Scientist: The surface in question is mostly a helix of charged, aromatic and small side chains near the C-terminus of our target, a coenzyme Q-binding protein COQ10 START domain-containing protein from Actinomycetota. Our design is a 63-residue minibinder.

Target: MGAAAHYIEVDAPPQACYDWWRSLRKLPQIMSDVKSVEPKDGADHRTVWTVSGPAGTSLTWEADIVEDAAPQKIAWATVDSADPDVKNAGVVRFDDKGNGRTGVEISLTYDPPAGKLGEAVASLFADPQKKVERAAYEFKTVIEAR

Starting binder: QSFFGVIEEAYEKLMTSARALAEQFEELGDDEMYNRLMDAINTIKDFFYTLEDAYDKLEELNQ

Structure prediction before any mutation:
């Protein structure tokens, strides 16, 4: 199991940060391995994730919003009913710093798949702290350009 | 590192402009142009992080 978290301050209020994150559909803008996140059948709590896999392939899984405390927190986790090849969860927290600024903490956890699939996608799970730091940096550039 | 810092500043300005342009086409409902711009943005991002990885690797090897 891998886990990583990173904290950054952004020049945008907590509600704007929360609104950007809530659908999870914009995550490809800040996470280069994520190709798309789309609502399942138009539902607002379940999404289908498509992520880069080995040799130009894709991995897909479903995730649910498991905690939504607007505008302070969003948490999501893979849905076990599909027996996903990759199990992961994420939490983003928005701490009001006043004066239109927000402290943002992004936390990700994942369990890489076992066996041959895990070997084939090992690079996808390499250096999770760097991936989270890059996601936080990209989010800062996006939200401050509004 | 002032060299990579210059690259970071250029990247930020380029991405800010590219994302603003993509947003305009999203608001117009032109999904084709929006998707083309998002593909270009992701290509630039991949290039930038490849440069960062390369620079980090050179520093590691020179220790």
């Amino acid at each position: 199991m891998g886990a990583a978290a990173h904290y950054i301050e952004v020049d945008a209020p907590p509600q704007a940060c929360y609104d950007w994150w809530r659908s999870l559909r914009k995550l490809p803008q800040i996470m280069s391995d994520v190709k798309s996140v789309e609502p399942k059948d138009g539902a607002d709590h379940r999404t289908v994730w498509t992520v880069s896999g080995p040799a130009g392939t894709s991995l897909t899984w479903e995730a649910d919003i498991v905690e939504d405390a607007a505008p302070q927190k969003i948490a999501w986790a893979t849905v076990d009913s599909a027996d996903p090849d990759v199990k992961n969860a994420g939490v983003v927290r928005f701490d009001d710093k006043g004066n239109g600024r927000t402290g943002v903490e992004i936390s990700l956890t994942y369990d890489p798949p076992a066996g041959k699939l895990g070997e084939a996608v090992a690079s996808l799970f390499a250096d999770p702290q760097k991936k989270v730091e890059r996601a936080a940096y990209e989010f800062k550039t996006v939200i401050e350009a509004r | 590192q002032s060299f990579f810092g210059v690259i970071e500043e250029a990247y930020e300005k380029l991405m800010t402009s590219a994302r603003a342009l993509a947003e305009q086409f999203e608001e117009l409902g032109d999904d084709e142009m929006y998707n083309r711009l998002m593909d270009a943005i992701n290509t630039i991002k991949d290039f930038f992080y490849t440069l960062e990885d390369a620079y980090d690797k050179l520093e590691e090897l020179n220790q």

Colleague: All the structures and binding outcomes here are predicted, and none is measured. Each mutant is compared with the baseline, the best design so far.

Scientist: Is binding preserved, improved or reduced following F48L, in the binder's second helix?

Colleague: Reduced, by prediction. Leucine replaces an aromatic ring with a smaller, branched group, but neither design can be placed reliably on the target, so contacts can't explain the difference.

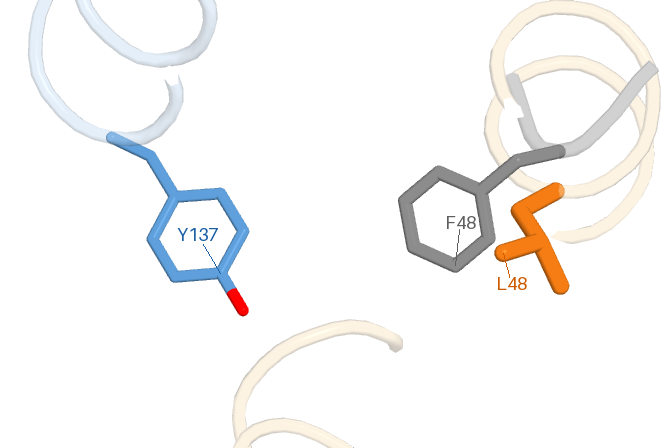
F48L beside target Tyr137, with the old side chain gray, the new one orange and target residues blue. The close-ups each come from a single predicted structure, whose polar contacts are dashed; the text goes by what most predictions agree on, which may be fewer bonds.

Scientist: Would E52K, in the same helix, help or hurt?

Colleague: It's predicted to help, and this mutant becomes the baseline. The charge reverses and the binder now has a defined pose. Lys52 makes no consistent contact with the target, though, so the cause is unclear.

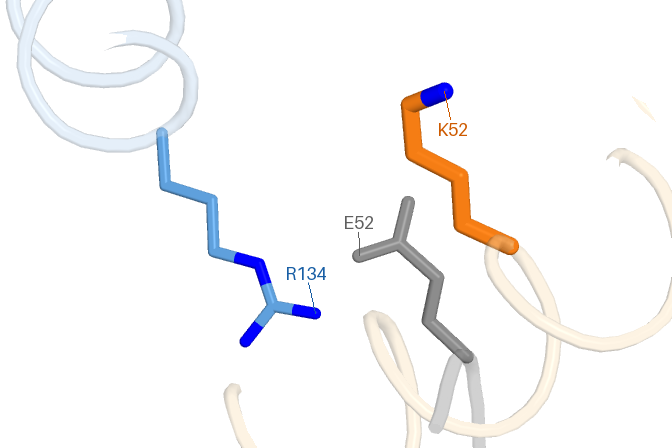
E52K near target Arg134.

Scientist: Tighter or looser binding after N42L?

Colleague: Looser, as modelled. Asn42, on the second helix, rests against target Ser32, and with leucine the pose is uncertain. A polar amide may suit that neighbour better than a hydrocarbon does.

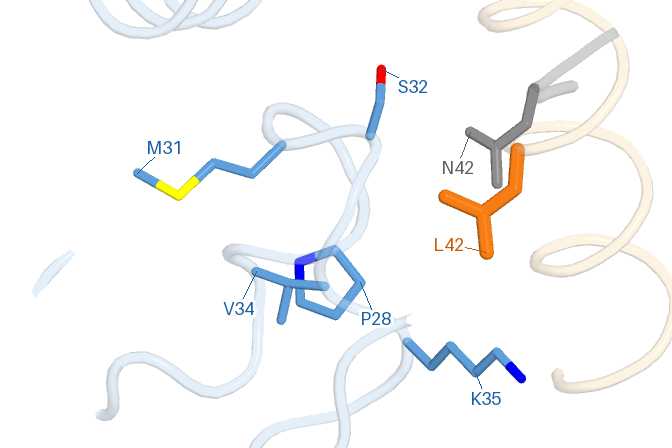
N42L with target Pro28, Met31, Ser32, Val34 and Lys35.

Scientist: If R19Q were the only difference from the baseline, would binding remain the same?

Colleague: No, it's predicted to decrease sharply. From the first helix, Arg19 forms a salt bridge with target Glu138, hydrogen-bonds to the backbone of Gln29 and touches Val142. Glutamine is shorter and neutral, which probably explains why this mutant finds no reliable placement.

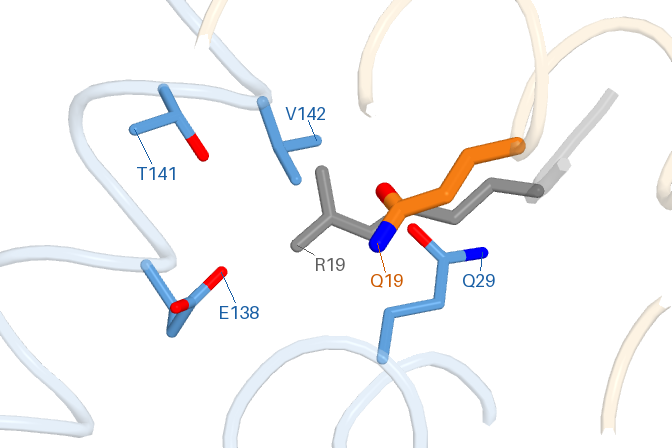
R19Q with target Gln29, Glu138, Thr141 and Val142.

Scientist: Does D53E preserve, improve or reduce binding?

Colleague: Predicted binding is preserved, and the baseline stays. Asp53, on the second helix, forms salt bridges with target Lys130 and Arg134, and so does glutamate. Those flexible partners seem to accommodate the longer acid.

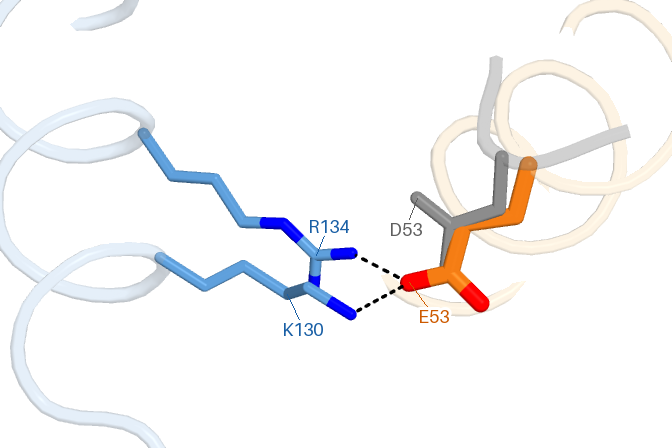
D53E with target Lys130 and Arg134.

Scientist: Does K45S help or hurt the interaction?

Colleague: It hurts, in the prediction. Lys45, on the second helix, hydrogen-bonds to the backbone of target Gln29 and lies against Glu138. Serine leaves the pose unresolved, plausibly because it lacks the reach and the positive charge.

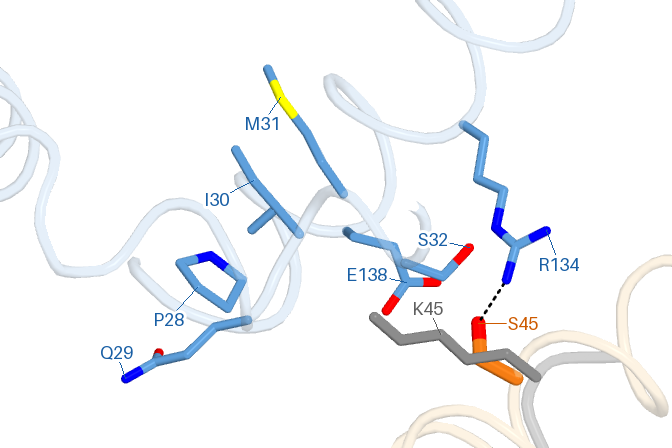
K45S with target residues including Gln29, Arg134 and Glu138.

Scientist: Tighter or looser with D53K?

Colleague: Far looser, as computed. The acid that pairs with target Lys130 and Arg134 becomes a base, and no dependable pose remains. Since glutamate is tolerated, charge looks more important here than exact length.

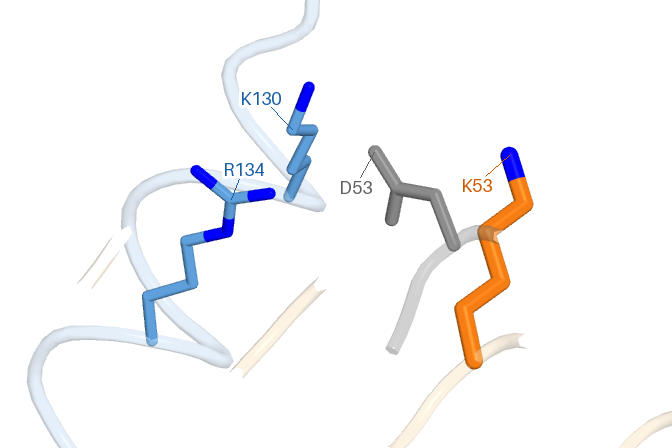
D53K with target Lys130 and Arg134.

Scientist: With F48I alone, would binding stay the same?

Colleague: No, it's expected to fall steeply. In this baseline, binder Phe48 sits against target Tyr137, while the isoleucine mutant has no clear placement. Being hydrophobic apparently isn't enough, and isoleucine's branching near the backbone may also fit poorly.

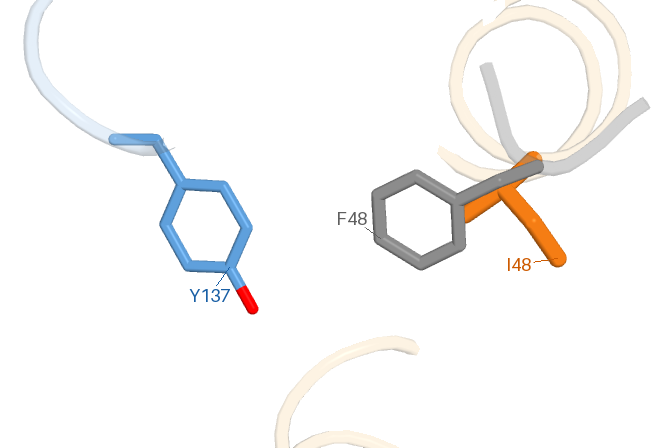
F48I beside target Tyr137.

Scientist: Is binding preserved, improved or reduced following F48A?

Colleague: Greatly reduced in the model, with no trustworthy pose. Alanine suits helices but offers target Tyr137 very little surface. Together with leucine and isoleucine, it suggests that the ring itself matters.

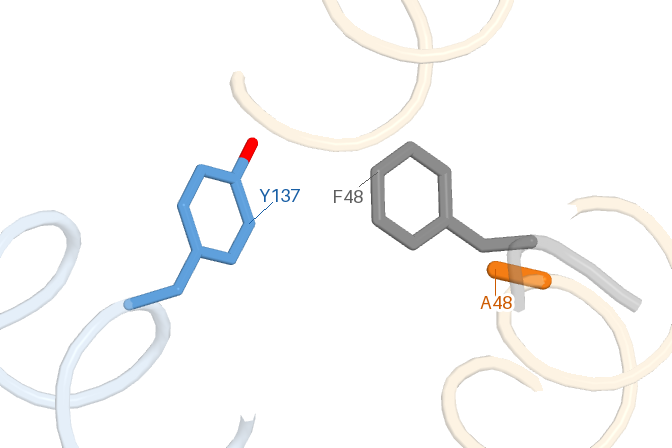
F48A beside target Tyr137.

Scientist: Would E12F, in the first helix, help or hurt?

Colleague: It helps greatly, by prediction, and joins E52K in the baseline. Glu12 hydrogen-bonds to target Tyr137 and touches Thr141, whereas Phe12 lies against Tyr137 and Lys140. A tyrosine ring and a lysine's hydrocarbon stem are plausible partners for phenylalanine.

The pose also shifts. Binder Glu8 now touches and hydrogen-bonds to target Tyr137, and binder Met15 meets target Thr141. Binder Tyr11 stops packing against target Tyr137 and Glu138, and binder Glu23 loses its hydrogen bond to target Gln29. The gain may reflect this whole rearrangement.

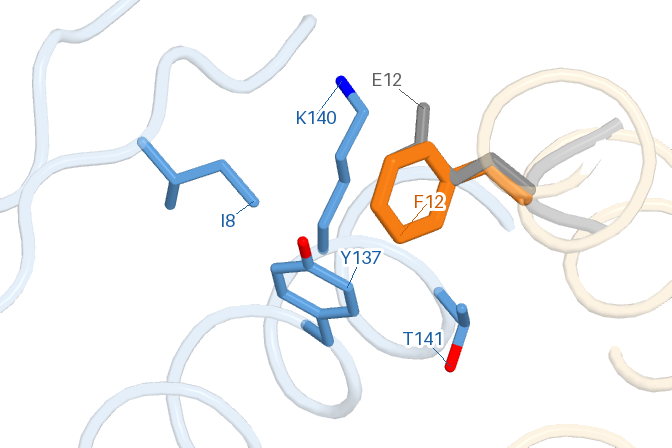
E12F, with the old binder laid onto the new pose, near target Ile8, Tyr137, Lys140 and Thr141.

Scientist: Tighter or looser after F48I on this new baseline?

Colleague: Much looser again, as modelled. Binder Phe48 still meets target Tyr137, and isoleucine again leaves the placement uncertain. The binder's new Phe12 doesn't appear to make that ring dispensable.

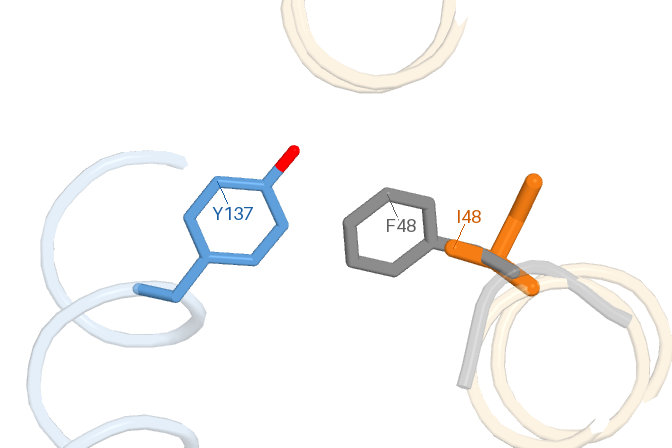
F48I beside target Tyr137.

Scientist: If D53H were the only replacement, would binding remain the same?

Colleague: No, a large decrease is predicted, with no settled pose. Histidine is bulkier and mostly neutral, so it probably can't stand in for the acid that pairs with target Lys130 and Arg134.

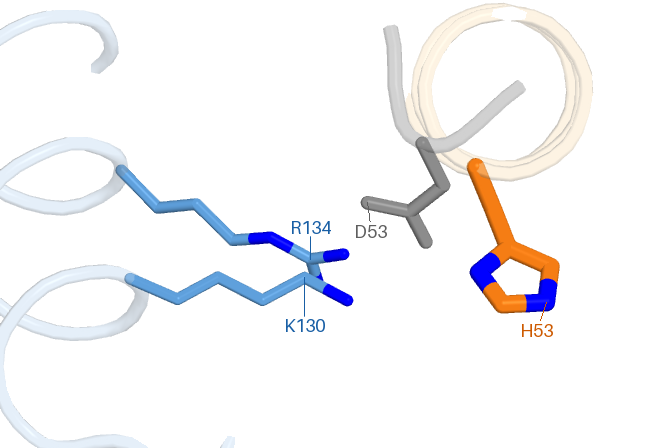
D53H with target Lys130 and Arg134.

Scientist: Does Y49R preserve, improve or reduce binding?

Colleague: It reduces predicted binding severely. Tyr49, on the second helix, nestles against target Arg134, Tyr137 and Glu138, and hydrogen-bonds to that glutamate. The arginine mutant can't be placed with confidence. It might pair with Glu138 in principle, but losing the ring and bringing positive charge near Arg134 may cost more.

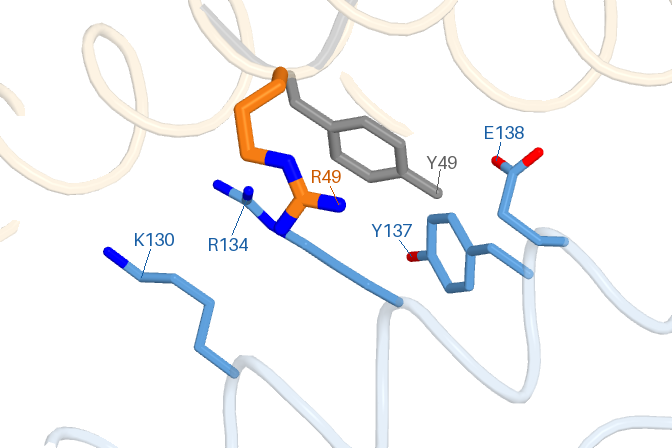
Y49R, laid onto the earlier design's pose, with target Lys130, Arg134, Tyr137 and Glu138.

Scientist: Would T16S help or hurt?

Colleague: It's expected to help, and it is carried forward. On the first helix, Thr16 touches target Glu144 and Ala145, while Ser16 touches Thr141 and Glu144. Dropping a methyl group while keeping the hydroxyl may let the helices fit together more comfortably.

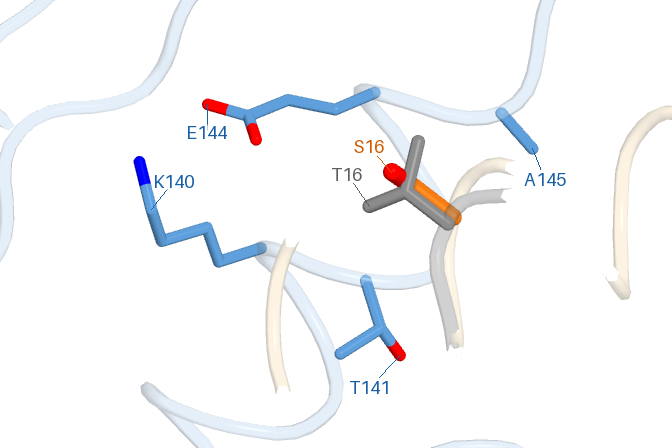
T16S with target Lys140, Thr141, Glu144 and Ala145.

Scientist: Tighter or looser after S17T, next door?

Colleague: Neither, really, in the prediction, so binder Ser17 stays. Neither side chain keeps up a contact with the target, which is presumably why an extra methyl matters little here.

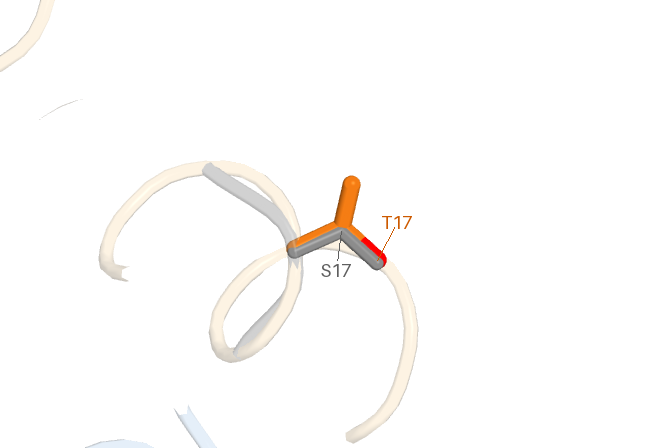
S17T, with no target residue close enough to be drawn.

Scientist: With Ser16 now in the baseline, would binding stay the same after Y49R?

Colleague: No, computed binding again drops sharply. Binder Tyr49 has the same contacts with target Arg134, Tyr137 and Glu138, and arginine again yields no convincing pose. That supports a need for tyrosine's ring, its hydroxyl or both.

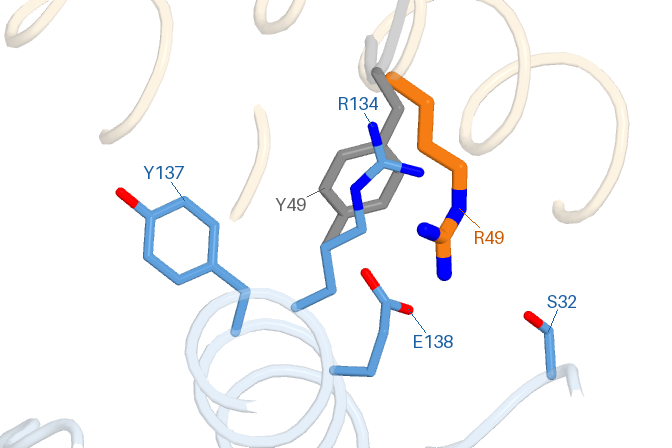
Y49R, laid onto the earlier design's pose, with target Ser32, Arg134, Tyr137 and Glu138.

Scientist: Is binding preserved, improved or reduced following E23K?

Colleague: Preserved, as predicted, and the baseline keeps Glu23. Either side chain only grazes target Ala145 from the first helix, so charge seems unimportant at this edge.

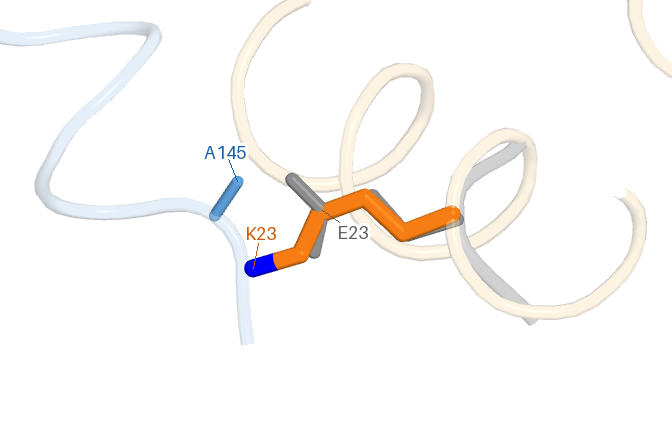
E23K near target Ala145.

Scientist: Which design comes out best overall?

Colleague: E12F/T16S/E52K, which has a confidently modelled interface and is predicted to bind far better than the start.

Final binder: QSFFGVIEEAYFKLMSSARALAEQFEELGDDEMYNRLMDAINTIKDFFYTLKDAYDKLEELNQ

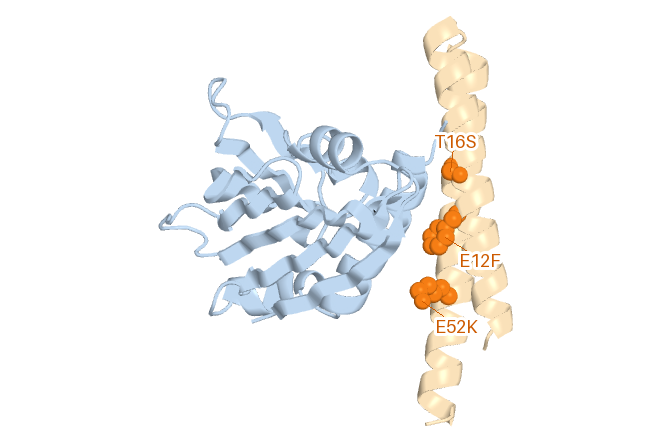
The whole final complex, with the target pale blue, the binder pale orange and the side chains that differ from the start as orange spheres.

Scientist: So what does this target want from a binder?

Colleague: The predictions favor aromatic rings around target Tyr137, supplied by binder Phe12, Phe48 and Tyr49, with a hydrogen bond from binder Glu8. Around them they favor complementary charges: an acid at binder position 53 for target Lys130 and Arg134, and the binder's long, basic Arg19 and Lys45 beside target Glu138. That glutamate also accepts hydrogen bonds from binder Tyr11 and Tyr49. In the final complex, binder Lys52 touches target Tyr137 and forms a salt bridge with Glu133, though these contacts aren't evident when it is first introduced.

Near target Thr141 and Glu144, the models prefer serine to threonine at binder position 16. On the binder, they argue against aliphatic replacements at 48, arginine at 49, losing the negative charge at 53, shorter neutral side chains at 19 or 45, and leucine at 42.